User: The target is a PqqD family protein from Micromonospora.

Target sequence: MTRRVDVTSAVPSVRLDARLRRVGGELIVAGPDHEKAHGREPLTLSYTAEVIFRGIDGSRSLDRISDLVAADFEIPAEEIVDDVVELIDELVHAGVVEYLS

Starting minibinder: MSEEERKKIVEEVRKILKKAVKEVKKELKNSKYPSARFLDVWAPISEILEELAKENGLDEEAKEELRKAVIKLIRED

Structure prediction before any mutation:
């Protein structure tokens, strides 16, 4: 059920060319326009996805982001780490987020 | 509050939360949002839990018991 190690030490960062827009109270995120041509549509973030997204500051590992989100929702981090990983994977595929190396 | 009263209140709150989990899961079944599926259920349910605990004078031990029950309910099919 839990992811153990592989990606949880990685540090995601929001790409400088990502496009962020708020529409009707919802945050919509997208990669640059040429990413649309590669089949990547904008993503509308749920409230909880937005909380995860705001945890990405270019210095926090996935584990650290999970700890912060878990504290916000008063739940053990092990219960929500899969949500964090899945969202960030989607953001990487959409061209919004990249891992720093 | 007596221990018998406390147990009855906790069980009543648990039944309310179980119904709420079912309703939220139903509303989210065809969600178009990116993957935050556990948290999308947990967030509204935890707010309901906090309000019910406040209304019924439940202590932190009772709240933690209910949190664990909700986590289990969310993970059930």
């Amino acid at each position: 059920m839990t992811r153990r190690v592989d990606v949880t030490s990685a540090v995601p960062s929001v790409r400088l060319d990502a496009r962020l827009r708020r529409v009707g109270g919802e945050l919509i995120v997208a990669g640059p326009d040429h990413e649309k041509a590669h089949g990547r549509e904008p993503l509308t973030l749920s409230y909880t996805a937005e909380v995860i997204f705001r945890g990405i500051d270019g210095s926090r590992s996935l584990d650290r982001i999970s700890d912060l989100v878990a504290a916000d929702f008063e739940i053990p981090a092990e219960e929500i780490v899969d949500d964090v990983v899945e969202l960030i994977d989607e953001l990487v595929h959409a061209g919004v987020v990249e891992y720093l190396s | 509050m007596s221990e018998e009263e406390r147990k009855k209140i906790v069980e009543e709150v648990r039944k309310i939360l179980k119904k709420a989990v079912k309703e939220v899961k139903k509303e989210l079944k065809n969600s178009k949002y990116p993957s935050a599926r556990f948290l999308d259920v947990w967030a509204p349910i935890s707010e309901i839990l906090e309000e019910l605990a406040k209304e019924n004078g439940l202590d932190e031990e009772a709240k933690e018991e209910l949190r664990k029950a909700v986590i289990k309910l969310i993970r059930e099919d």

Expert: All structures and binding effects here are computed predictions, not experimental measurements.

User: What does R67W do to the binder?

Expert: The modelled interface deteriorates. Arg67, in the binder's third helix, forms a salt bridge with target Glu74, whereas tryptophan finds no lasting contact. Binder Trp42 also stops packing against target Phe73. Leaving Glu74 without a positive partner probably contributes, and the starting design stays.

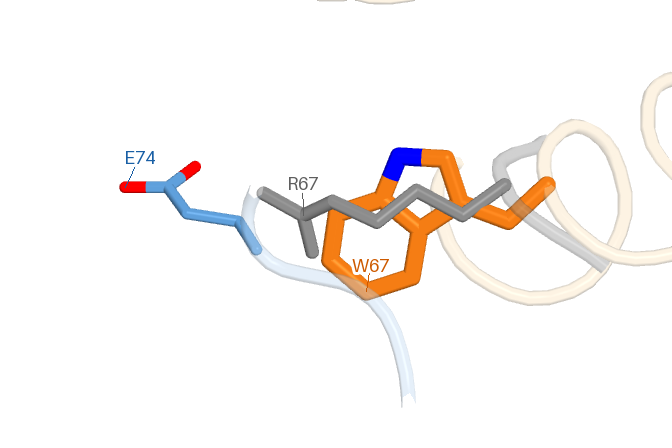
R67W near target Glu74, with the old side chain gray, the new one orange and target residues blue. Only one of the repeated predictions is pictured each time, with dashes for its possible hydrogen bonds; some don't hold up in repeat predictions, and the text doesn't count them.

User: What about W42Y?

Expert: The modelled interface is essentially unchanged, so the mutation is not kept. Trp42, in the second helix, lies against target Phe73 and Ile75 and hydrogen-bonds to the Phe73 backbone. Tyrosine keeps the packing without the bond, suggesting that the aromatic surface matters more.

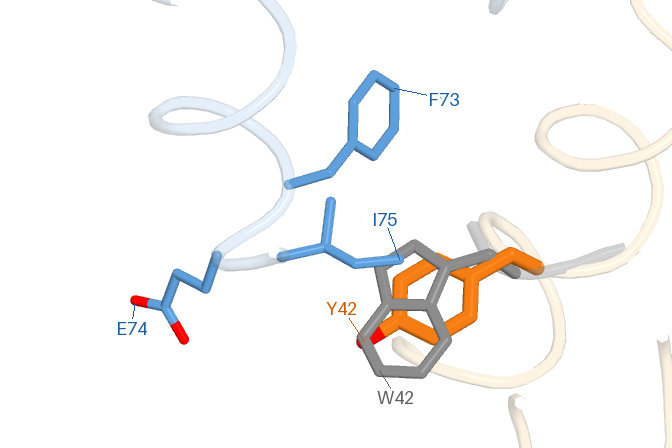
W42Y beside target Phe73, Glu74 and Ile75.

User: And P34V/A36P/E50K?

Expert: The modelled interface improves, making this the best design so far. In the binder's loop, Val34 keeps proline's contact with target Leu43, adds Leu45 and Glu90, and forms a backbone-to-backbone hydrogen bond with Thr44. Unlike proline, valine has a backbone NH to donate. Binder Pro36 settles against target Thr48, Ala49, Ile52 and Asp83, a patch that alanine only grazes.

In the second helix, Lys50 turns a like-charge pairing with target Glu74 into a salt bridge, while binder Arg67 loses its own. Binder Asp40 gains packing with target Thr48, and binder Trp42 loses packing with target Phe73. All three mutations plausibly help, but their effects cannot be separated.

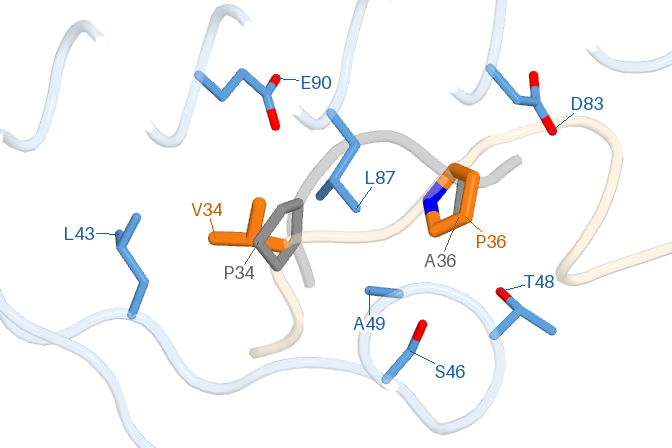
P34V and A36P among target Leu43, Thr48, Ala49, Asp83 and Glu90.

User: How does R37Q/F38K/W42N fare on that background?

Expert: The modelled interface deteriorates sharply, and no reliable binding arrangement is predicted. Beforehand, in the second helix, Arg37 only brushes the target, but Phe38 covers target Ile75, Glu79 and Ile80, and binder Trp42 also meets Ile75. Replacing both aromatics with polar residues probably strips away hydrophobic packing.

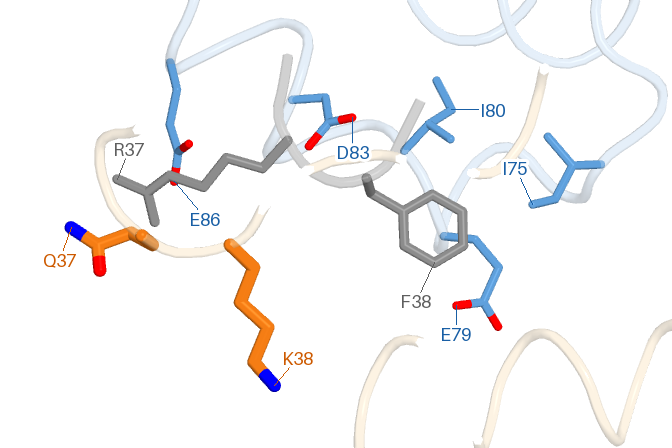
F38K and R37Q, overlaid on the earlier pose, near target Ile75, Ile80, Asp83 and Glu86.

User: What happens with S35L?

Expert: The modelled interface holds about level. In the loop, Ser35 skims target Ser46 and Ala49, while leucine rests against Glu86 and Leu87. The contacts do not explain why this added packing brings no gain. Serine stays.

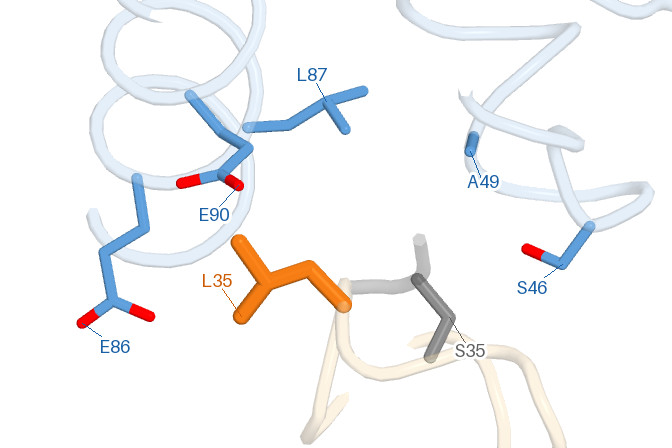
S35L with target Ser46, Ala49, Glu86 and Leu87.

User: What about Y33K/D40E/K50L?

Expert: This variant's modelled interface deteriorates severely, leaving no dependable placement. Before the change, loop residue Tyr33 contacts target Glu26 and Thr44 through Ser46. Binder Asp40 hydrogen-bonds to target Ser46 and Thr48, and binder Lys50 pairs with target Glu74. Disturbing any of these could be responsible.

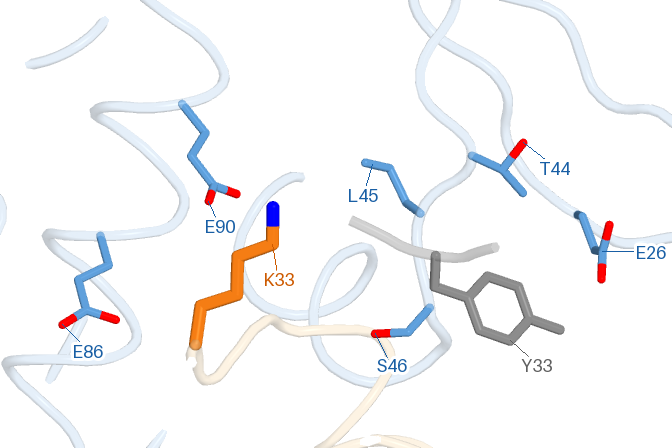
Y33K, overlaid on the earlier pose, near target Glu26, Thr44, Leu45 and Ser46.

User: And W42I?

Expert: The modelled interface deteriorates greatly. Isoleucine still touches target Ile75 but loses tryptophan's hydrogen bond to the Phe73 backbone, and binder Ile71 loses its contact with Ile75. Since tyrosine is tolerated in the starting design without that bond, the likelier problem is the missing aromatic ring.

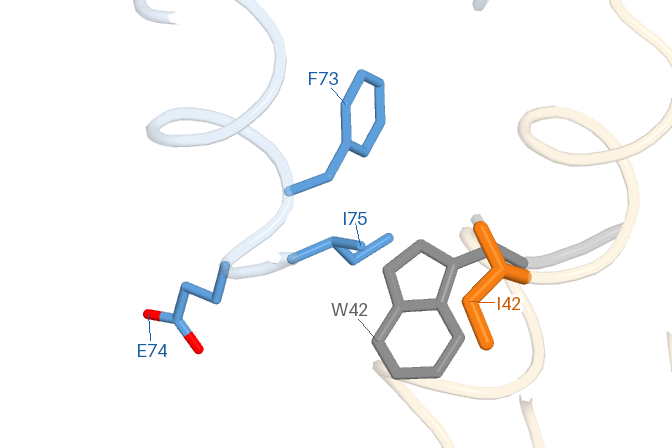
W42I beside target Phe73, Glu74 and Ile75.

User: What does I71L do?

Expert: It makes the modelled interface deteriorate. From the third helix, Ile71 fits against target Ile75 and Glu79, which leucine hardly reaches. The two side chains are the same size, so the position of the branch seems to matter.

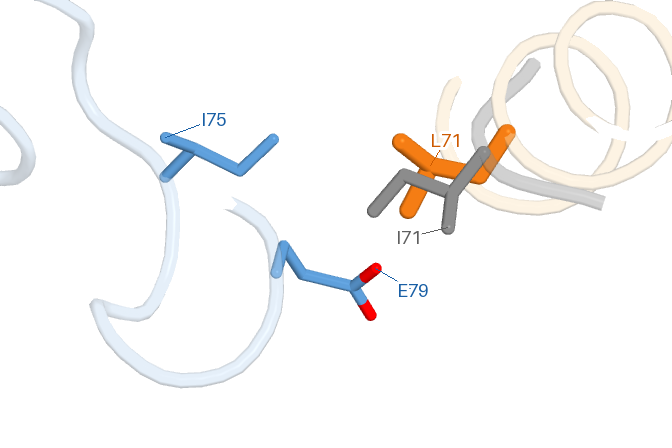
I71L next to target Ile75 and Glu79.

User: What about Y33K alone?

Expert: The modelled interface improves, and this variant becomes the best design so far. Lysine replaces tyrosine's hydrogen bond to target Glu26 with a salt bridge and still lies along Thr44 and Ser46. The charge pairing apparently outweighs the lost packing with Glu26 and Leu45. The setback with Y33K/D40E/K50L therefore probably comes from the other mutations or from the combination.

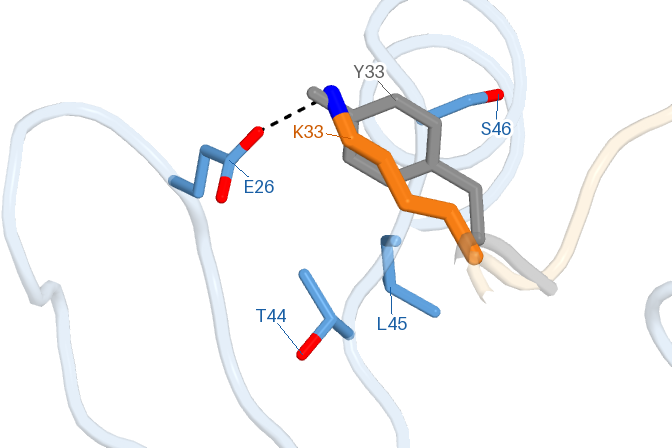
Y33K with target Glu26, Thr44, Leu45 and Ser46.

User: Starting from there, how does P36F/R37E/K50L do?

Expert: The modelled interface deteriorates markedly, with none of the new residues holding a contact. Pro36's packing disappears, as do the salt bridges that binder Arg37 and Lys50 now make with target Glu86 and Glu74, respectively. Binder Leu39 also leaves target Ile52. Both added bulk and lost positive charge may contribute.

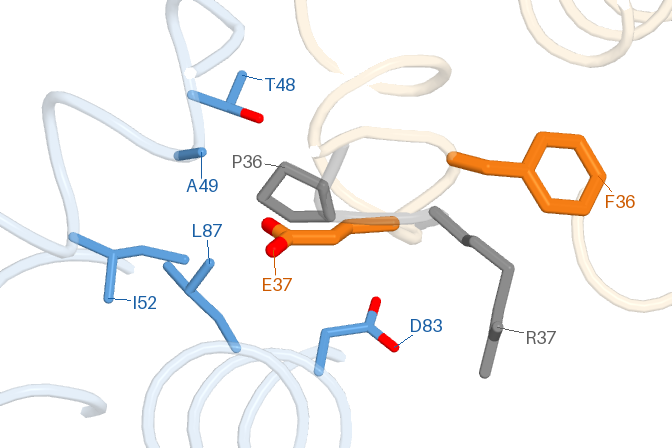
P36F and R37E near target Thr48, Ile52 and Asp83, with the earlier binder overlaid on the new pose.

User: And F38Y/L39Y/I71F?

Expert: There is a large deterioration in the modelled interface, and the binder's position becomes uncertain. Leu39, in the second helix, normally nestles among target Thr48, Ile52, Phe73 and Ile80, while binder Phe38 and Ile71 both meet target Ile75 and Glu79. Larger side chains and added hydroxyls may fit this mostly hydrophobic patch poorly.

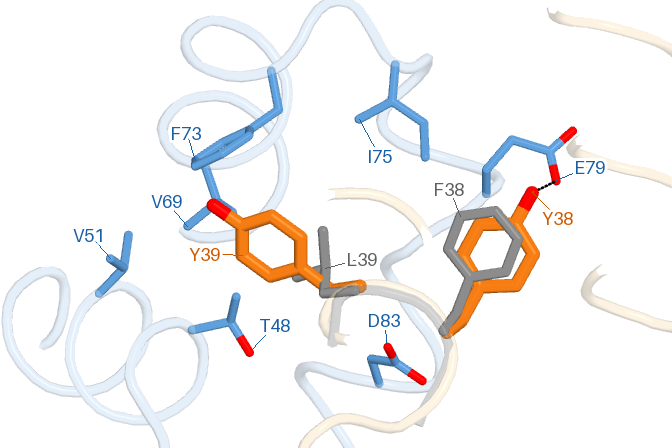
L39Y and F38Y among target Thr48, Phe73, Ile75 and Asp83.

User: What happens with P36H?

Expert: The modelled interface deteriorates sharply. Histidine keeps none of proline's contacts with target Thr48, Ala49, Ile52 and Asp83, and binder Leu39 trades packing with target Ile52 for Asp83. This single mutation suggests that the site suits proline's compact, rigid ring.

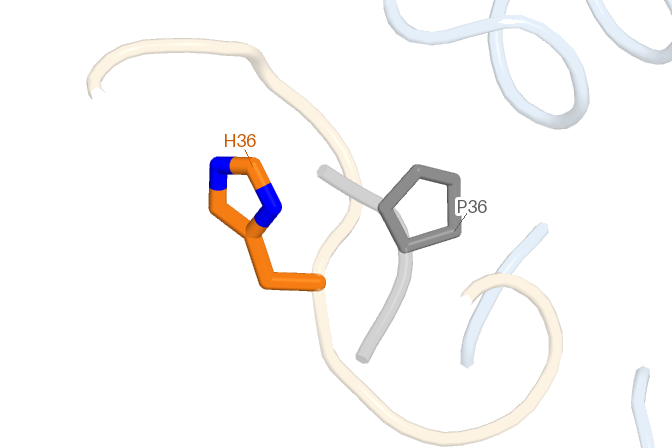
P36H, with the earlier binder overlaid on the new pose and no target residue drawn.

User: How about K33Y/F38L/K50E?

Expert: The modelled interface deteriorates severely, with no trustworthy arrangement of the complex. The mutations remove the lysines that pair with target Glu26 and Glu74, along with the ring covering Ile75 and Ile80. Binder Tyr33 and Glu50 both occur in the starting design, which casts suspicion on F38L without isolating it.

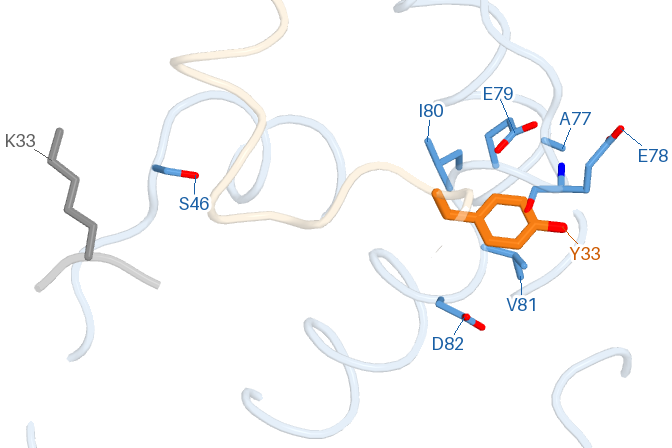
K33Y, overlaid on the earlier pose, with target Ser46 and Ala77 through Asp82.

User: And K33Y/P36F/L73F?

Expert: Here the modelled interface deteriorates. Tyr33 exchanges the salt bridge to target Glu26 for a hydrogen bond and packing, while binder Phe36 loses proline's contacts. Position 73 in the binder's third helix has no stable target contact either way. Binder Val34 lets go of target Leu45 and Ser46. Binder Arg37 gains contacts with target Asp83, Leu87 and Glu90, apparently too little to offset the disturbed loop.

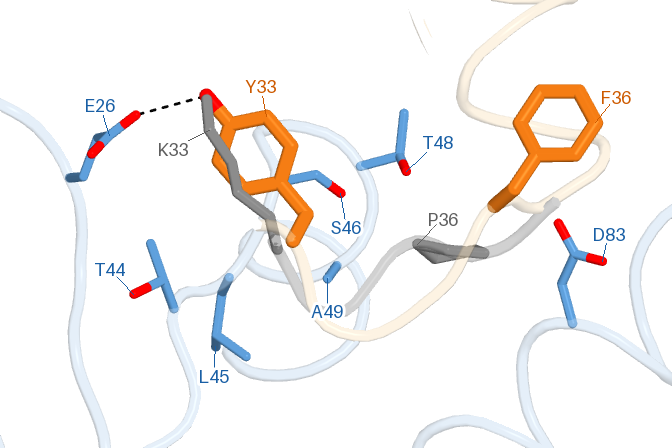
K33Y and P36F near target Glu26, Ser46, Thr48 and Asp83.

User: What does P36K do?

Expert: The modelled interface deteriorates greatly. Lysine forms a salt bridge with target Glu90 and touches Asp83 and Leu87, but abandons Thr48, Ala49 and Ile52. Binder Lys33 and Leu39 also lose packing with target Ser46 and Ile52, respectively. A new charge pair seems a poor substitute for proline's fit.

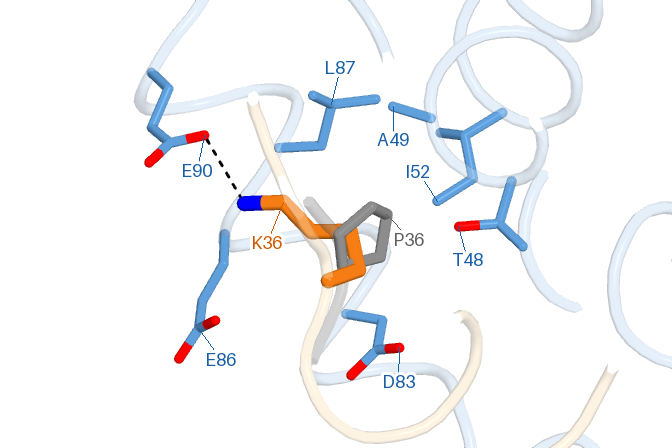
P36K among target Thr48, Ile52, Asp83, Leu87 and Glu90.

User: What about R37E/A43K/R75Q?

Expert: The modelled interface deteriorates by a wide margin. Glu37 loses arginine's salt bridge to target Glu86 and only grazes Asp83. In the binder's third helix, Gln75 hydrogen-bonds to target Glu79 but cannot keep arginine's salt bridge. Lys43, in the second helix, retains alanine's contact with target Phe73 and adds Tyr47 and Thr48. Lost charge pairing along the acidic target helix is a plausible cause, though no mutation is isolated.

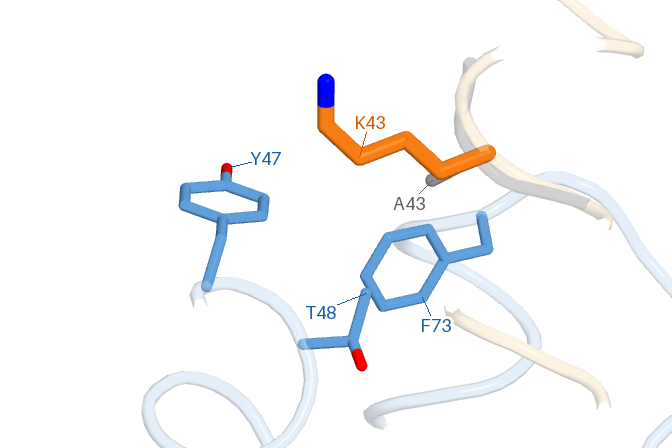
A43K beside target Tyr47, Thr48 and Phe73.

User: And K33Q/V34Y/K50N?

Expert: The modelled interface deteriorates. Gln33 loses the pairing with target Glu26, and binder Tyr34 gives up valine's packing and backbone bonds, merely brushing target Ser46. Binder Asn50 offers target Glu74 a hydrogen bond in place of a salt bridge. Binder Pro36 also leaves target Thr48, Ala49 and Ile52, suggesting a displaced loop that new contacts from binder Arg37 and Leu39 cannot make up for.

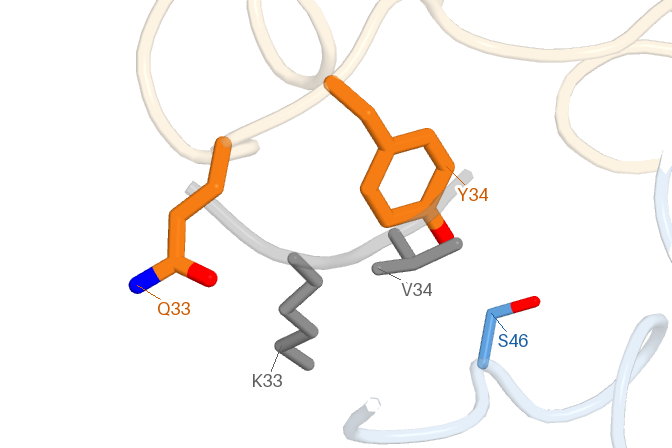
V34Y and K33Q near target Ser46, with the earlier binder overlaid on the new pose.

User: Which design comes out best overall?

Expert: It is the one carrying Y33K/P34V/A36P/E50K. Its modelled interface improves greatly on the start and is confidently predicted.

Final sequence: MSEEERKKIVEEVRKILKKAVKEVKKELKNSKKVSPRFLDVWAPISEILKELAKENGLDEEAKEELRKAVIKLIRED

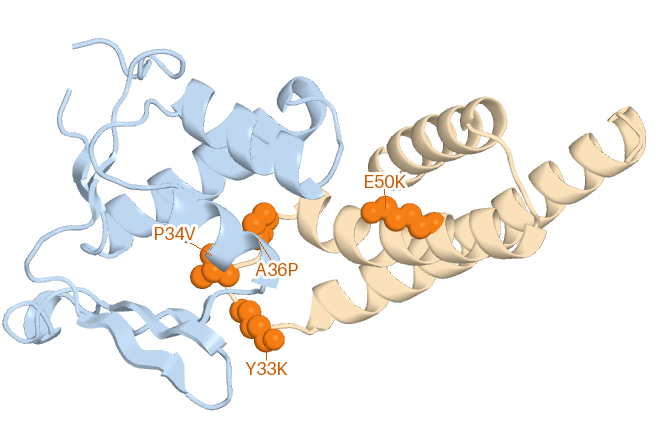
The final complex, with the target pale blue, the binder pale orange and the Y33K/P34V/A36P/E50K side chains as orange spheres.

User: What does this target want from a binder?

Expert: The predictions favor a close-fitting hydrophobic center bordered by positive charges. In the binder's loop, they favor Val34, whose backbone bonds to target Thr44 and Ser46, and compact Pro36 against target Thr48, Ala49 and Ile52. Binder Phe38, Leu39, Ala43, Ile71 and an aromatic residue at 42 cover the patch around target Phe73, Ile75 and Ile80, while binder Asp40 hydrogen-bonds to target Ser46 and Thr48. Around them, binder Lys33, Arg37, Lys50 and Arg75 pair with target Glu26, Glu86, Glu74 and Glu79, respectively.

Single mutations argue against large residues at binder position 36, isoleucine at 42, leucine at 71 and, in the starting design, tryptophan at 67. Combined mutations suggest, less certainly, avoiding acidic or neutral replacements for those positive charges and changes in size or polarity at 38 and 39. Extra contacts alone do not ensure better predicted binding, especially when they cost the loop its fit.